# Nanobody design against the McjB C-terminal domain-containing protein

The target is the microcin J25-processing protein McjB C-terminal domain-containing protein from Pseudomonadota.

Target sequence: MDINAIILKAKLGRTRKDAQVDTCSVFAAALYDFLIDRGIPTKMVTAVKQGLGAWAHSVVEVDGQYYDSLGEFSISIYRERARIHPSVNTDIAYVPDSRAECFEEEFIEMYNFYLRMLNKAAA

Starting nanobody, numbered sequentially rather than by an antibody scheme: EVQLVESGGGLVQAGGSLRLSCAASGFTIRYSLFTWYRQAPGKEREWVAAITPGGSAHYADSVKGRFTISRDNSKNTVYLQMNSLKPEDTAVYYCNVIKPRDAYSGDQYWGQGTQVTVSS

In silico complex, binder last:
Amino acid sequence: MDINAIILKAKLGRTRKDAQVDTCSVFAAALYDFLIDRGIPTKMVTAVKQGLGAWAHSVVEVDGQYYDSLGEFSISIYRERARIHPSVNTDIAYVPDSRAECFEEEFIEMYNFYLRMLNKAAA
Amino acid sequence: EVQLVESGGGLVQAGGSLRLSCAASGFTIRYSLFTWYRQAPGKEREWVAAITPGGSAHYADSVKGRFTISRDNSKNTVYLQMNSLKPEDTAVYYCNVIKPRDAYSGDQYWGQGTQVTVSS
């Protein structure tokens, strides 16, 4: 399965910004469930950047590779997204997480949307 | 405006217990990484415990087995249950959260701190 290609094909449209920010953990849960349902060993992970401009982001990990709603995720991809100056030292710690069992009402619809788009992209 | 308010500190005998609270406002805690830090006089601030968006708990070796981090989403509050307290645990305890701002940056927030003093 080409996970990156499926995420890119999912065509999240204007909800992609939400999937990167306010609902990144909701997208990660949908991607986790999508992959587990297909028998792919998957882990929930929080990516953390410490220090100035601190940042935390929910991703999934499959076989040593990380994914978010933009596809493959890595420190080099993060640096490119954030336009980090070459002279600035940047590190990402990957903190093990778990699949939360439920979401609030305002987020359950977004979870269902993300899962539906992933299923459609895989068909 | 995001605010974090710690409470529950105090003076306790060695071997005793305390529960710290970090109440958040202006922000929903269930999708964020929350971290407890502590700082003793003349020492650098040190990491103590963290709870992830998915609810996974992580601890510094010095507190593992004695401290438990948890959260109550309905009260928008994170807790640190501290058992078997030692004089070495004496410090000001701070909670910290990182709130995402966009796809590649966030804002870091700190509480004011709560003093824990463990007498021998």
């Amino acid at each position: 399965m080409d996970i990156n290609a499926i995420i890119l094909k999912a065509k999240l449209g204007r909800t992609r910004k939400d999937a990167q920010v306010d609902t990144c953990s909701v997208f990660a849960a949908a991607l986790y469930d999508f992959l587990i349902d297909r028998g792919i060993p998957t882990k929930m992970v929080t990516a953390v950047k410490q220090g100035l401009g601190a940042w935390a982001h929910s991703v999934v990990e499959v076989d040593g590779q990380y994914y978010d709603s933009l596809g493959e995720f890595s420190i080099s991809i993060y640096r490119e997204r954030a336009r980090i100056h070459p002279s600035v030292n940047t590190d990402i710690a990957y903190v093990p997480d778990s699949r939360a069992e439920c979401f609030e009402e305002e987020f359950i619809e977004m979870y269902n949307f993300y899962l539906r788009m992933l299923n459609k992209a895989a068909a | 405006e995001v605010q974090l308010v710690e409470s529950g500190g105090g003076l306790v005998q060695a071997g005793g217990s305390l529960r710290l609270s970090c109440a958040a406002s202006g922000f929903t805690i269930r999708y964020s990484l929350f971290t407890w830090y502590r700082q003793a006089p003349g020492k650098e601030r040190e990491w103590v415990a963290a709870i992830t968006p998915g609810g996974s708990a992580h601890y510094a070796d010095s507190v593992k087995g004695r401290f438990t981090i948890s959260r109550d989403n309905s009260k928008n509050t994170v807790y640190l249950q501290m058992n078997s307290l030692k004089p070495e645990d004496t410090a000001v305890y701070y909670c910290n959260v990182i709130k995402p701002r966009d796809a590649y940056s966030g804002d870091q927030y700190w509480g004011q701190g709560t003093q824990v003093t463990v007498s021998s």

All structures and binding outcomes here are computed predictions, not measurements.

## Trial 1: T52I/R101M

The binder is altered by T52I/R101M, and its predicted grip on the target loosens greatly. In the starting baseline, CDR2 Thr52 lies against the target's Asp97 and hydrogen-bonds to it, while CDR3 Arg101 only grazes target Val21. Isoleucine has no hydroxyl to offer the aspartate, a plausible cause, but the variant yields no reliable pose to inspect. The baseline stays.

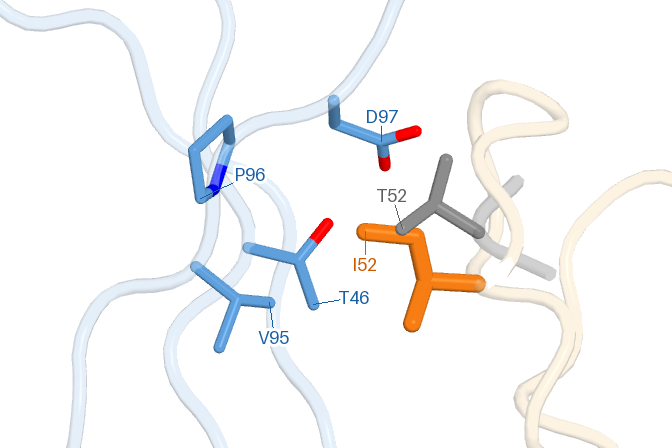
T52I near target Thr46, Val95, Pro96 and Asp97, with the old side chain gray, the new one orange and target residues blue. Each close-up shows one of several predicted models, with close polar atoms joined by dashes; some don't hold up in repeat predictions, and the text doesn't count them.

## Trial 2: Y31L/Q108E

Consider Y31L/Q108E, which is predicted to improve binding. In CDR1, Tyr31 rests on the target's Phe103 and Phe107; leucine keeps Phe107 and trades Phe103 for Cys102. In CDR3, Glu108 meets target Ala54 just as glutamine does. Leucine may suit this nonpolar patch, although neither replacement can be credited alone. Both enter the baseline.

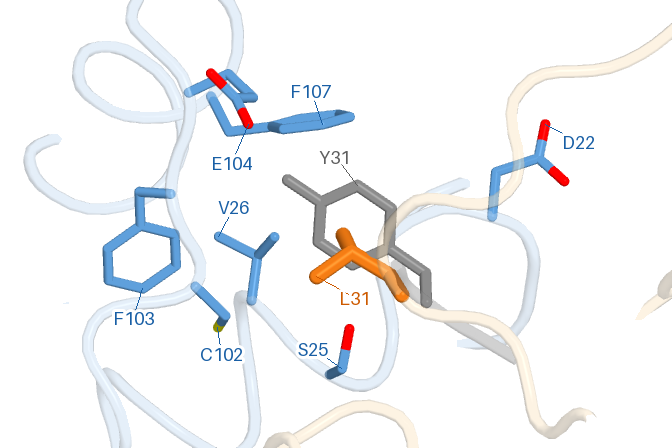
Y31L beside target residues including Cys102, Phe103 and Phe107.

## Trial 3: L31F/L33Y

Against the target, L31F/L33Y makes for a better predicted binder. Phe31 leaves the target's Cys102 but keeps Phe107 and spreads across Thr23, Ser25, Val26 and Ala100. Nearby, Tyr33 retains leucine's contact with target Val48 and exchanges Ala56 for Val95. The rings probably cover these surfaces more fully.

Elsewhere, binder framework Tyr37 and CDR2 Ser56 gain hydrogen bonds to target Gln50 and Ser98, respectively, while binder Arg30 loses a salt bridge to target Glu106. Both replacements are carried forward.

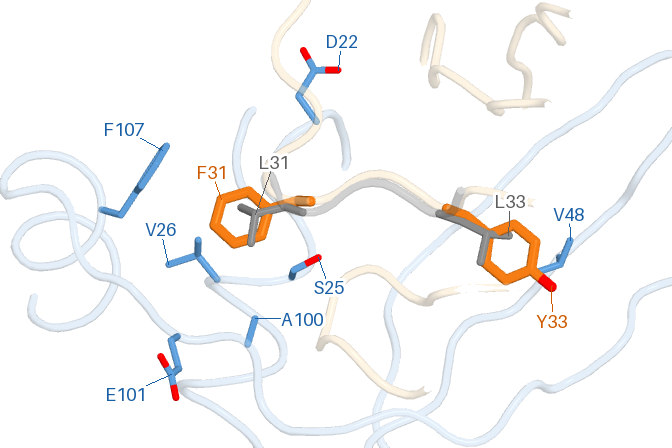
L31F/L33Y among target residues including Ser25, Val26, Val48, Ala100 and Phe107.

## Trial 4: G54Q/Y104F

For the G54Q/Y104F variant, predicted affinity falls far below the baseline. CDR3 Phe104 preserves tyrosine's backbone hydrogen bond to target Tyr78 and its packing against Arg81 and Ala82. In CDR2, Gln54 keeps glycine's backbone bond to target Asp97, adds bonds to Ser25 and Ser98, and reaches Met44.

However, binder Phe31 loses target Thr23, and binder Ser56 loses a bond to target Ser98. Accommodating a side chain at 54 may disturb the surrounding fit. Neither replacement is kept.

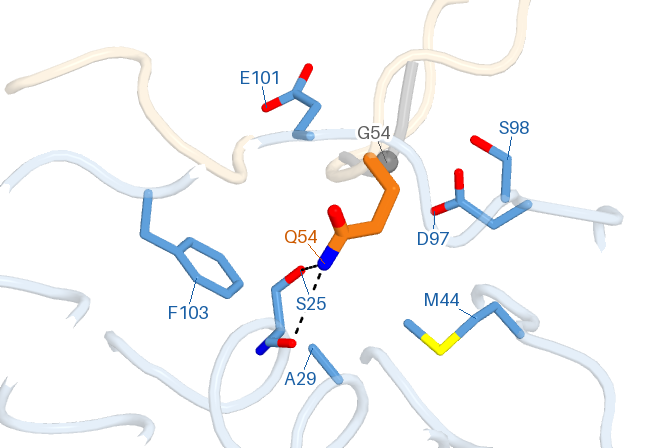
G54Q near target residues including Ser25, Met44, Asp97 and Ser98.

## Trial 5: T52L/S56I

T52L/S56I sharply weakens the binder's modelled hold. Leu52 touches the target's Thr46, Val95 and Asp97 but lacks threonine's hydrogen bond to Asp97. Ile56 stays against that aspartate and bonds to it through the backbone, yet gives up serine's bonds to target Ser98. Binder Phe31 and Tyr37 also lose target Thr23 and Gln50, respectively. As in trial 1, hydrocarbon seems a poor substitute for a hydroxyl beside this polar loop. The baseline stands.

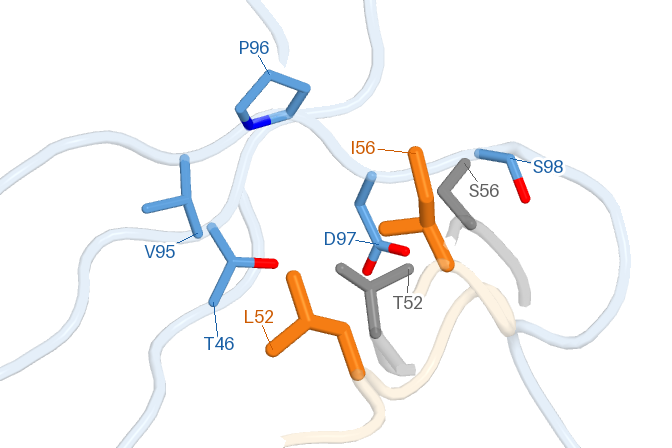
T52L/S56I beside target Thr46, Val95, Pro96, Asp97 and Ser98.

## Trial 6: F31Y/A103M

The pair F31Y/A103M tends to worsen binding in the predictions. Tyr31 keeps the target's Ser25 and Phe107 and picks up Phe103, but leaves Thr23, Val26 and Ala100. CDR3 Met103 retains alanine's backbone bond to target Trp55 and adds contact with Gln20 and Val21. The tyrosine hydroxyl may push the ring out of phenylalanine's seat, though methionine could also contribute. Both are dropped.

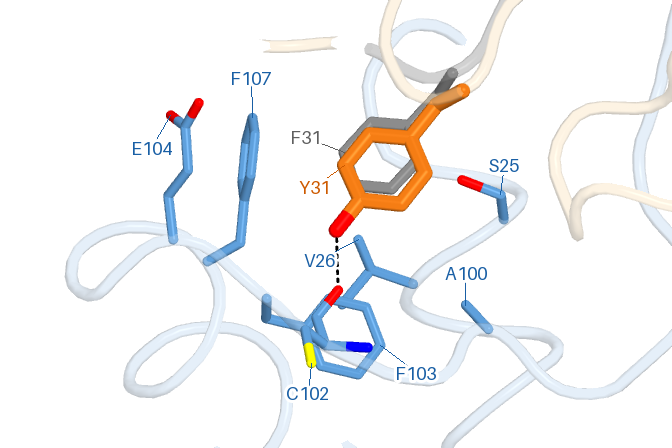
F31Y among target residues including Ser25, Val26, Ala100, Phe103 and Phe107.

## Trial 7: G54D/S105Y

G54D/S105Y makes for a much poorer predicted binder. In the baseline, Gly54 bonds through its backbone to target Asp97, and CDR3 Ser105 merely brushes target Ala54 and Trp55. Aspartate at 54 could both crowd the loop and repel Asp97, but no dependable pose emerges to confirm this or show what tyrosine does. The baseline is unchanged.

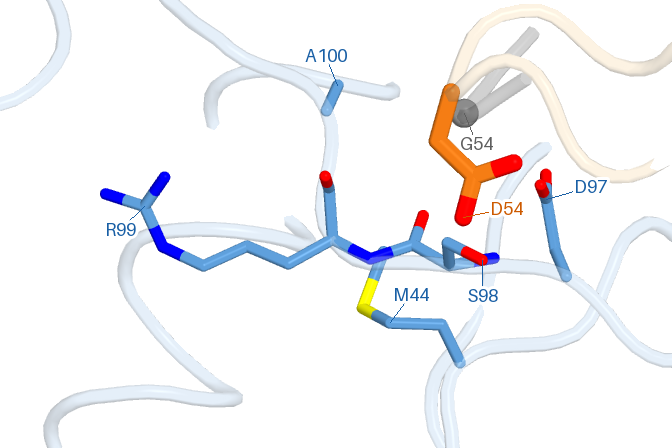
G54D laid onto the earlier design's pose, near target Met44 and Asp97 through Ala100.

## Trial 8: Y104L/D107Y

With Y104L/D107Y, computed affinity stays roughly level. Leu104 still rests against the target's helical Arg81 and Ala82, although tyrosine's backbone bond to Tyr78 is gone. CDR3 Asp107 has only a marginal contact with target Ala54, and Tyr107 finds no lasting partner. An aromatic ring therefore appears optional at 104. Neither replacement is adopted.

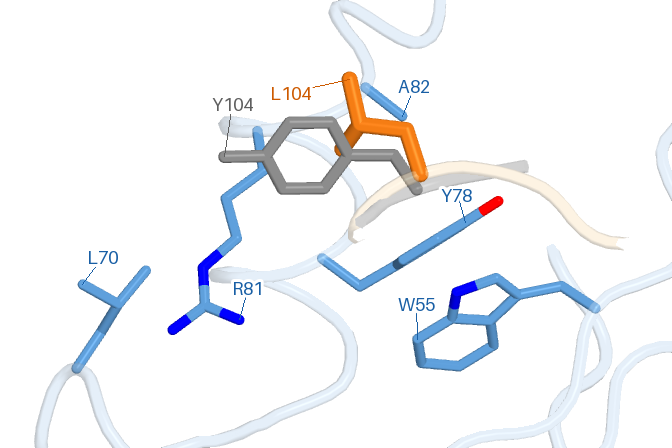
Y104L near target Trp55, Leu70, Tyr78, Arg81 and Ala82.

## Trial 9: Y33W/H58K

Changing the binder by Y33W/H58K greatly loosens its predicted grip. Trp33 keeps tyrosine's contacts with target Val48 and Val95 and adds Thr46. CDR2 Lys58 preserves histidine's contact with target Val95 and its bond to the Pro96 backbone, but no longer packs against that proline. Binder Phe31 also loses target Thr23. Extra bulk at 33 or the missing ring at 58 may matter, though these modest shifts do not explain so large a drop. The baseline remains.

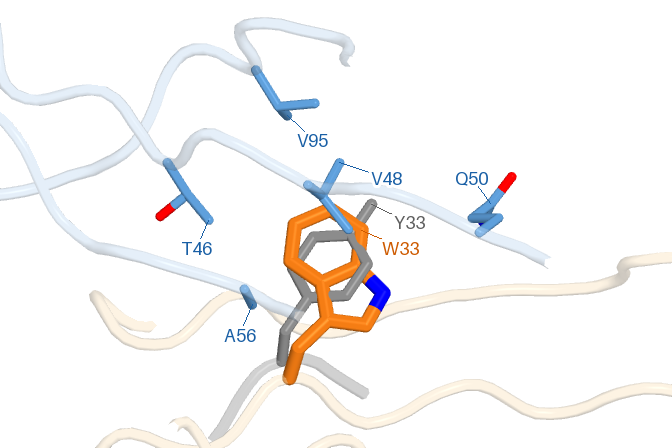
Y33W among target Thr46, Val48, Gln50, Ala56 and Val95.

## Trial 10: Y104F/G106T

Consider Y104F/G106T, which is expected to weaken binding. CDR3 Gly106 pairs backbone to backbone with target Ala54; threonine instead bonds to the backbones of target Gly53 and Ala54 and leans on Gly53. Phe104 keeps target Arg81 and Ala82 but loses the Tyr78 bond, and binder Phe31 loses target Thr23. Because trial 8 tolerates losing the Tyr78 bond, disrupted backbone pairing at 106 seems the likelier cause. Neither replacement is retained.

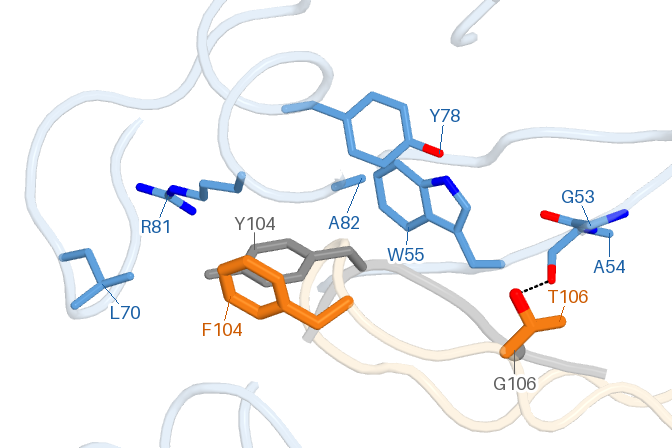
Y104F/G106T near target residues including Gly53, Ala54, Tyr78, Arg81 and Ala82.

## Trial 11: F31G/S56D

Against the target, F31G/S56D gives a weaker modelled binder. Gly31 sustains none of phenylalanine's contacts. Asp56 keeps a hydrogen bond to target Ser98 but loses serine's bond to that residue's backbone, and puts a negative charge beside target Asp97. Binder Arg30 regains its salt bridge to target Glu106, and binder Pro100 meets target Val21, apparently too little to offset the lost packing and likely repulsion. The baseline holds.

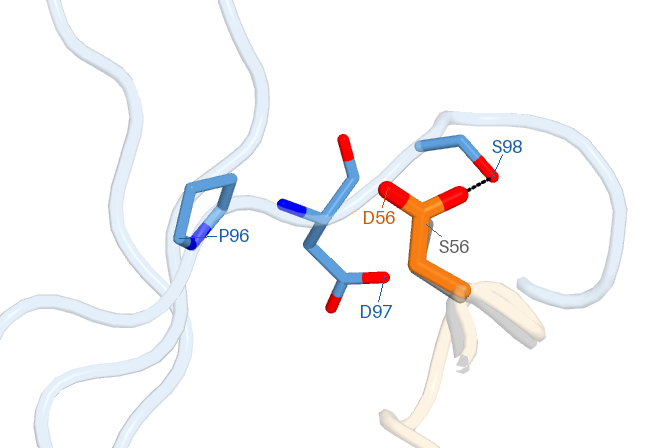
S56D beside target Pro96, Asp97 and Ser98.

## Trial 12: N96W/I98K

For N96W/I98K, predicted affinity drops steeply. CDR3 Ile98 covers the target's Ala54, Trp55 and Ala56, whereas lysine misses Ala56 and brings a charge to this nonpolar patch. Binder Asn96 only skims target Gln50, and tryptophan makes no persistent contact. Binder Tyr33 picks up target Ala56, but binder Tyr37 loses its bond to Gln50. Either a poorly solvated lysine or a bulky tryptophan could be responsible. Both are discarded.

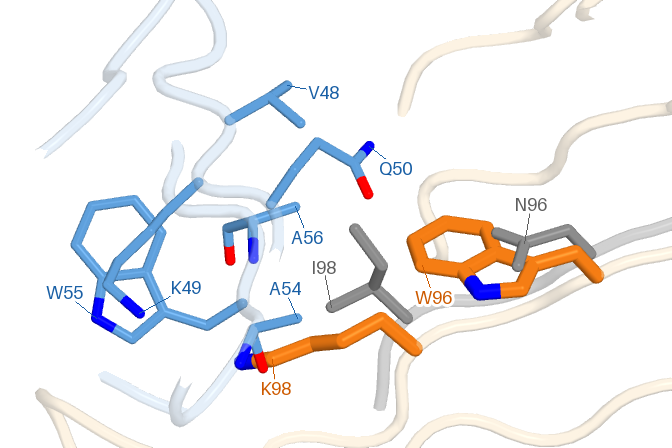
N96W/I98K near target Val48 through Gln50 and Ala54 through Ala56.

## Trial 13: Y33R/D107E

The binder is altered by Y33R/D107E, leaving its expected hold far weaker. Baseline Tyr33 sits on the target's Val48 and Val95, while Asp107 hardly reaches target Ala54. The variant has no trustworthy pose, so its contacts are unknown. Placing arginine's charge against valines seems more disruptive than lengthening a peripheral acid. The baseline stays.

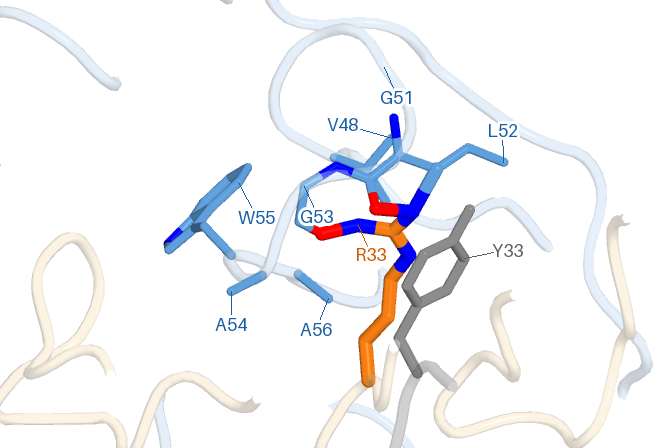
Y33R near target Val48 and Gly51 through Ala56.

## Trial 14: P53S/Y104F

P53S/Y104F tends to leave predicted binding about where it is. CDR2 Pro53 rests on target Thr46, whereas serine hydrogen-bonds to target Ser25, Ser58 and Asp97, perhaps an even exchange. Phe104 retains tyrosine's contacts with target Tyr78, Arg81 and Ala82. Its apparent tolerance here points toward G54Q and G106T as the liabilities in trials 4 and 10. The pair is not carried forward.

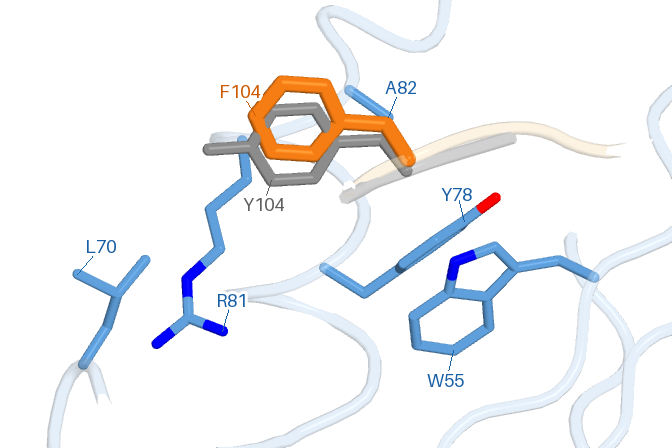
Y104F near target Trp55, Leu70, Tyr78, Arg81 and Ala82.

## Trial 15: P53Y/G106R

P53Y/G106R makes for a far worse binder in the predictions. Tyr53 extends beyond proline's contact with target Thr46 to Cys24, Ser25, Ala56, His57 and Ser58, bonding to the Ala56 backbone. Arg106 abandons glycine's pairing with target Ala54, instead lying on Trp55 and bonding to the Gln20 and Ala56 backbones.

Binder Tyr33 gains target Thr46 and Ala56, and binder Pro100 gains Val21, but binder Phe31 loses target Thr23 and binder Tyr104 loses its Tyr78 bond. The larger side chains may force a less favorable fit despite the added contacts. Neither is kept.

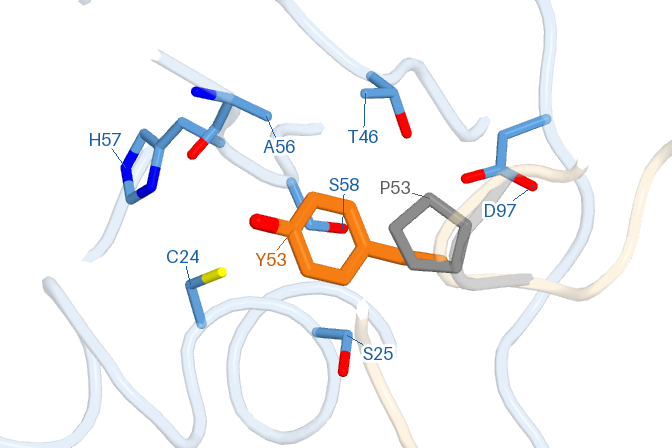
P53Y among target Cys24, Ser25, Thr46, Ala56, His57, Ser58 and Asp97.

## The overall best design

The best design comes from trial 3 and carries Y31F/L33Y/Q108E relative to the start. It is predicted to bind far better than the starting nanobody, with a confidently modelled interface.

Final sequence: EVQLVESGGGLVQAGGSLRLSCAASGFTIRFSYFTWYRQAPGKEREWVAAITPGGSAHYADSVKGRFTISRDNSKNTVYLQMNSLKPEDTAVYYCNVIKPRDAYSGDEYWGQGTQVTVSS

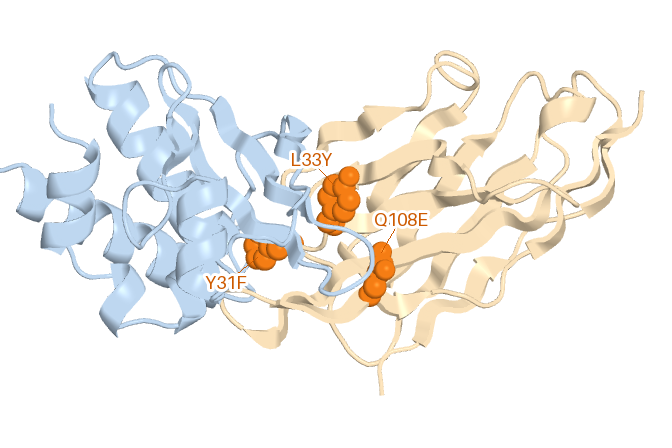
The final complex, with the target pale blue, the binder pale orange and side chains that differ from the start as orange spheres.

## What the predictions favor

Because every trial pairs replacements, individual preferences are inferences. In CDR1, the predictions favor Phe31 against target Thr23, Ser25, Val26, Ala100 and Phe107, and Tyr33 over target Val48 and Val95. Binder Arg30 adds a salt bridge to target Glu104, and framework Tyr37 bonds to target Gln50.

In CDR2, they favor small hydroxyl side chains at 52 and 56 for the target's Asp97 and Ser98, glycine at 54, proline or serine at 53, and His58 against target Val95 and Pro96.

In CDR3, they favor nonpolar Ile98 on target Ala54 through Ala56, with the binder's Ala103 and Gly106 backbones bonding to target Trp55 and Ala54, respectively. Binder Glu108 also touches target Ala54. Position 104 appears to accept tyrosine, phenylalanine or leucine against target Arg81 and Ala82.

The predictions disfavor charge at 33 or 98, acids or purely hydrophobic replacements beside target Asp97, and added bulk at 53, 54 or 106, even when that bulk creates new contacts.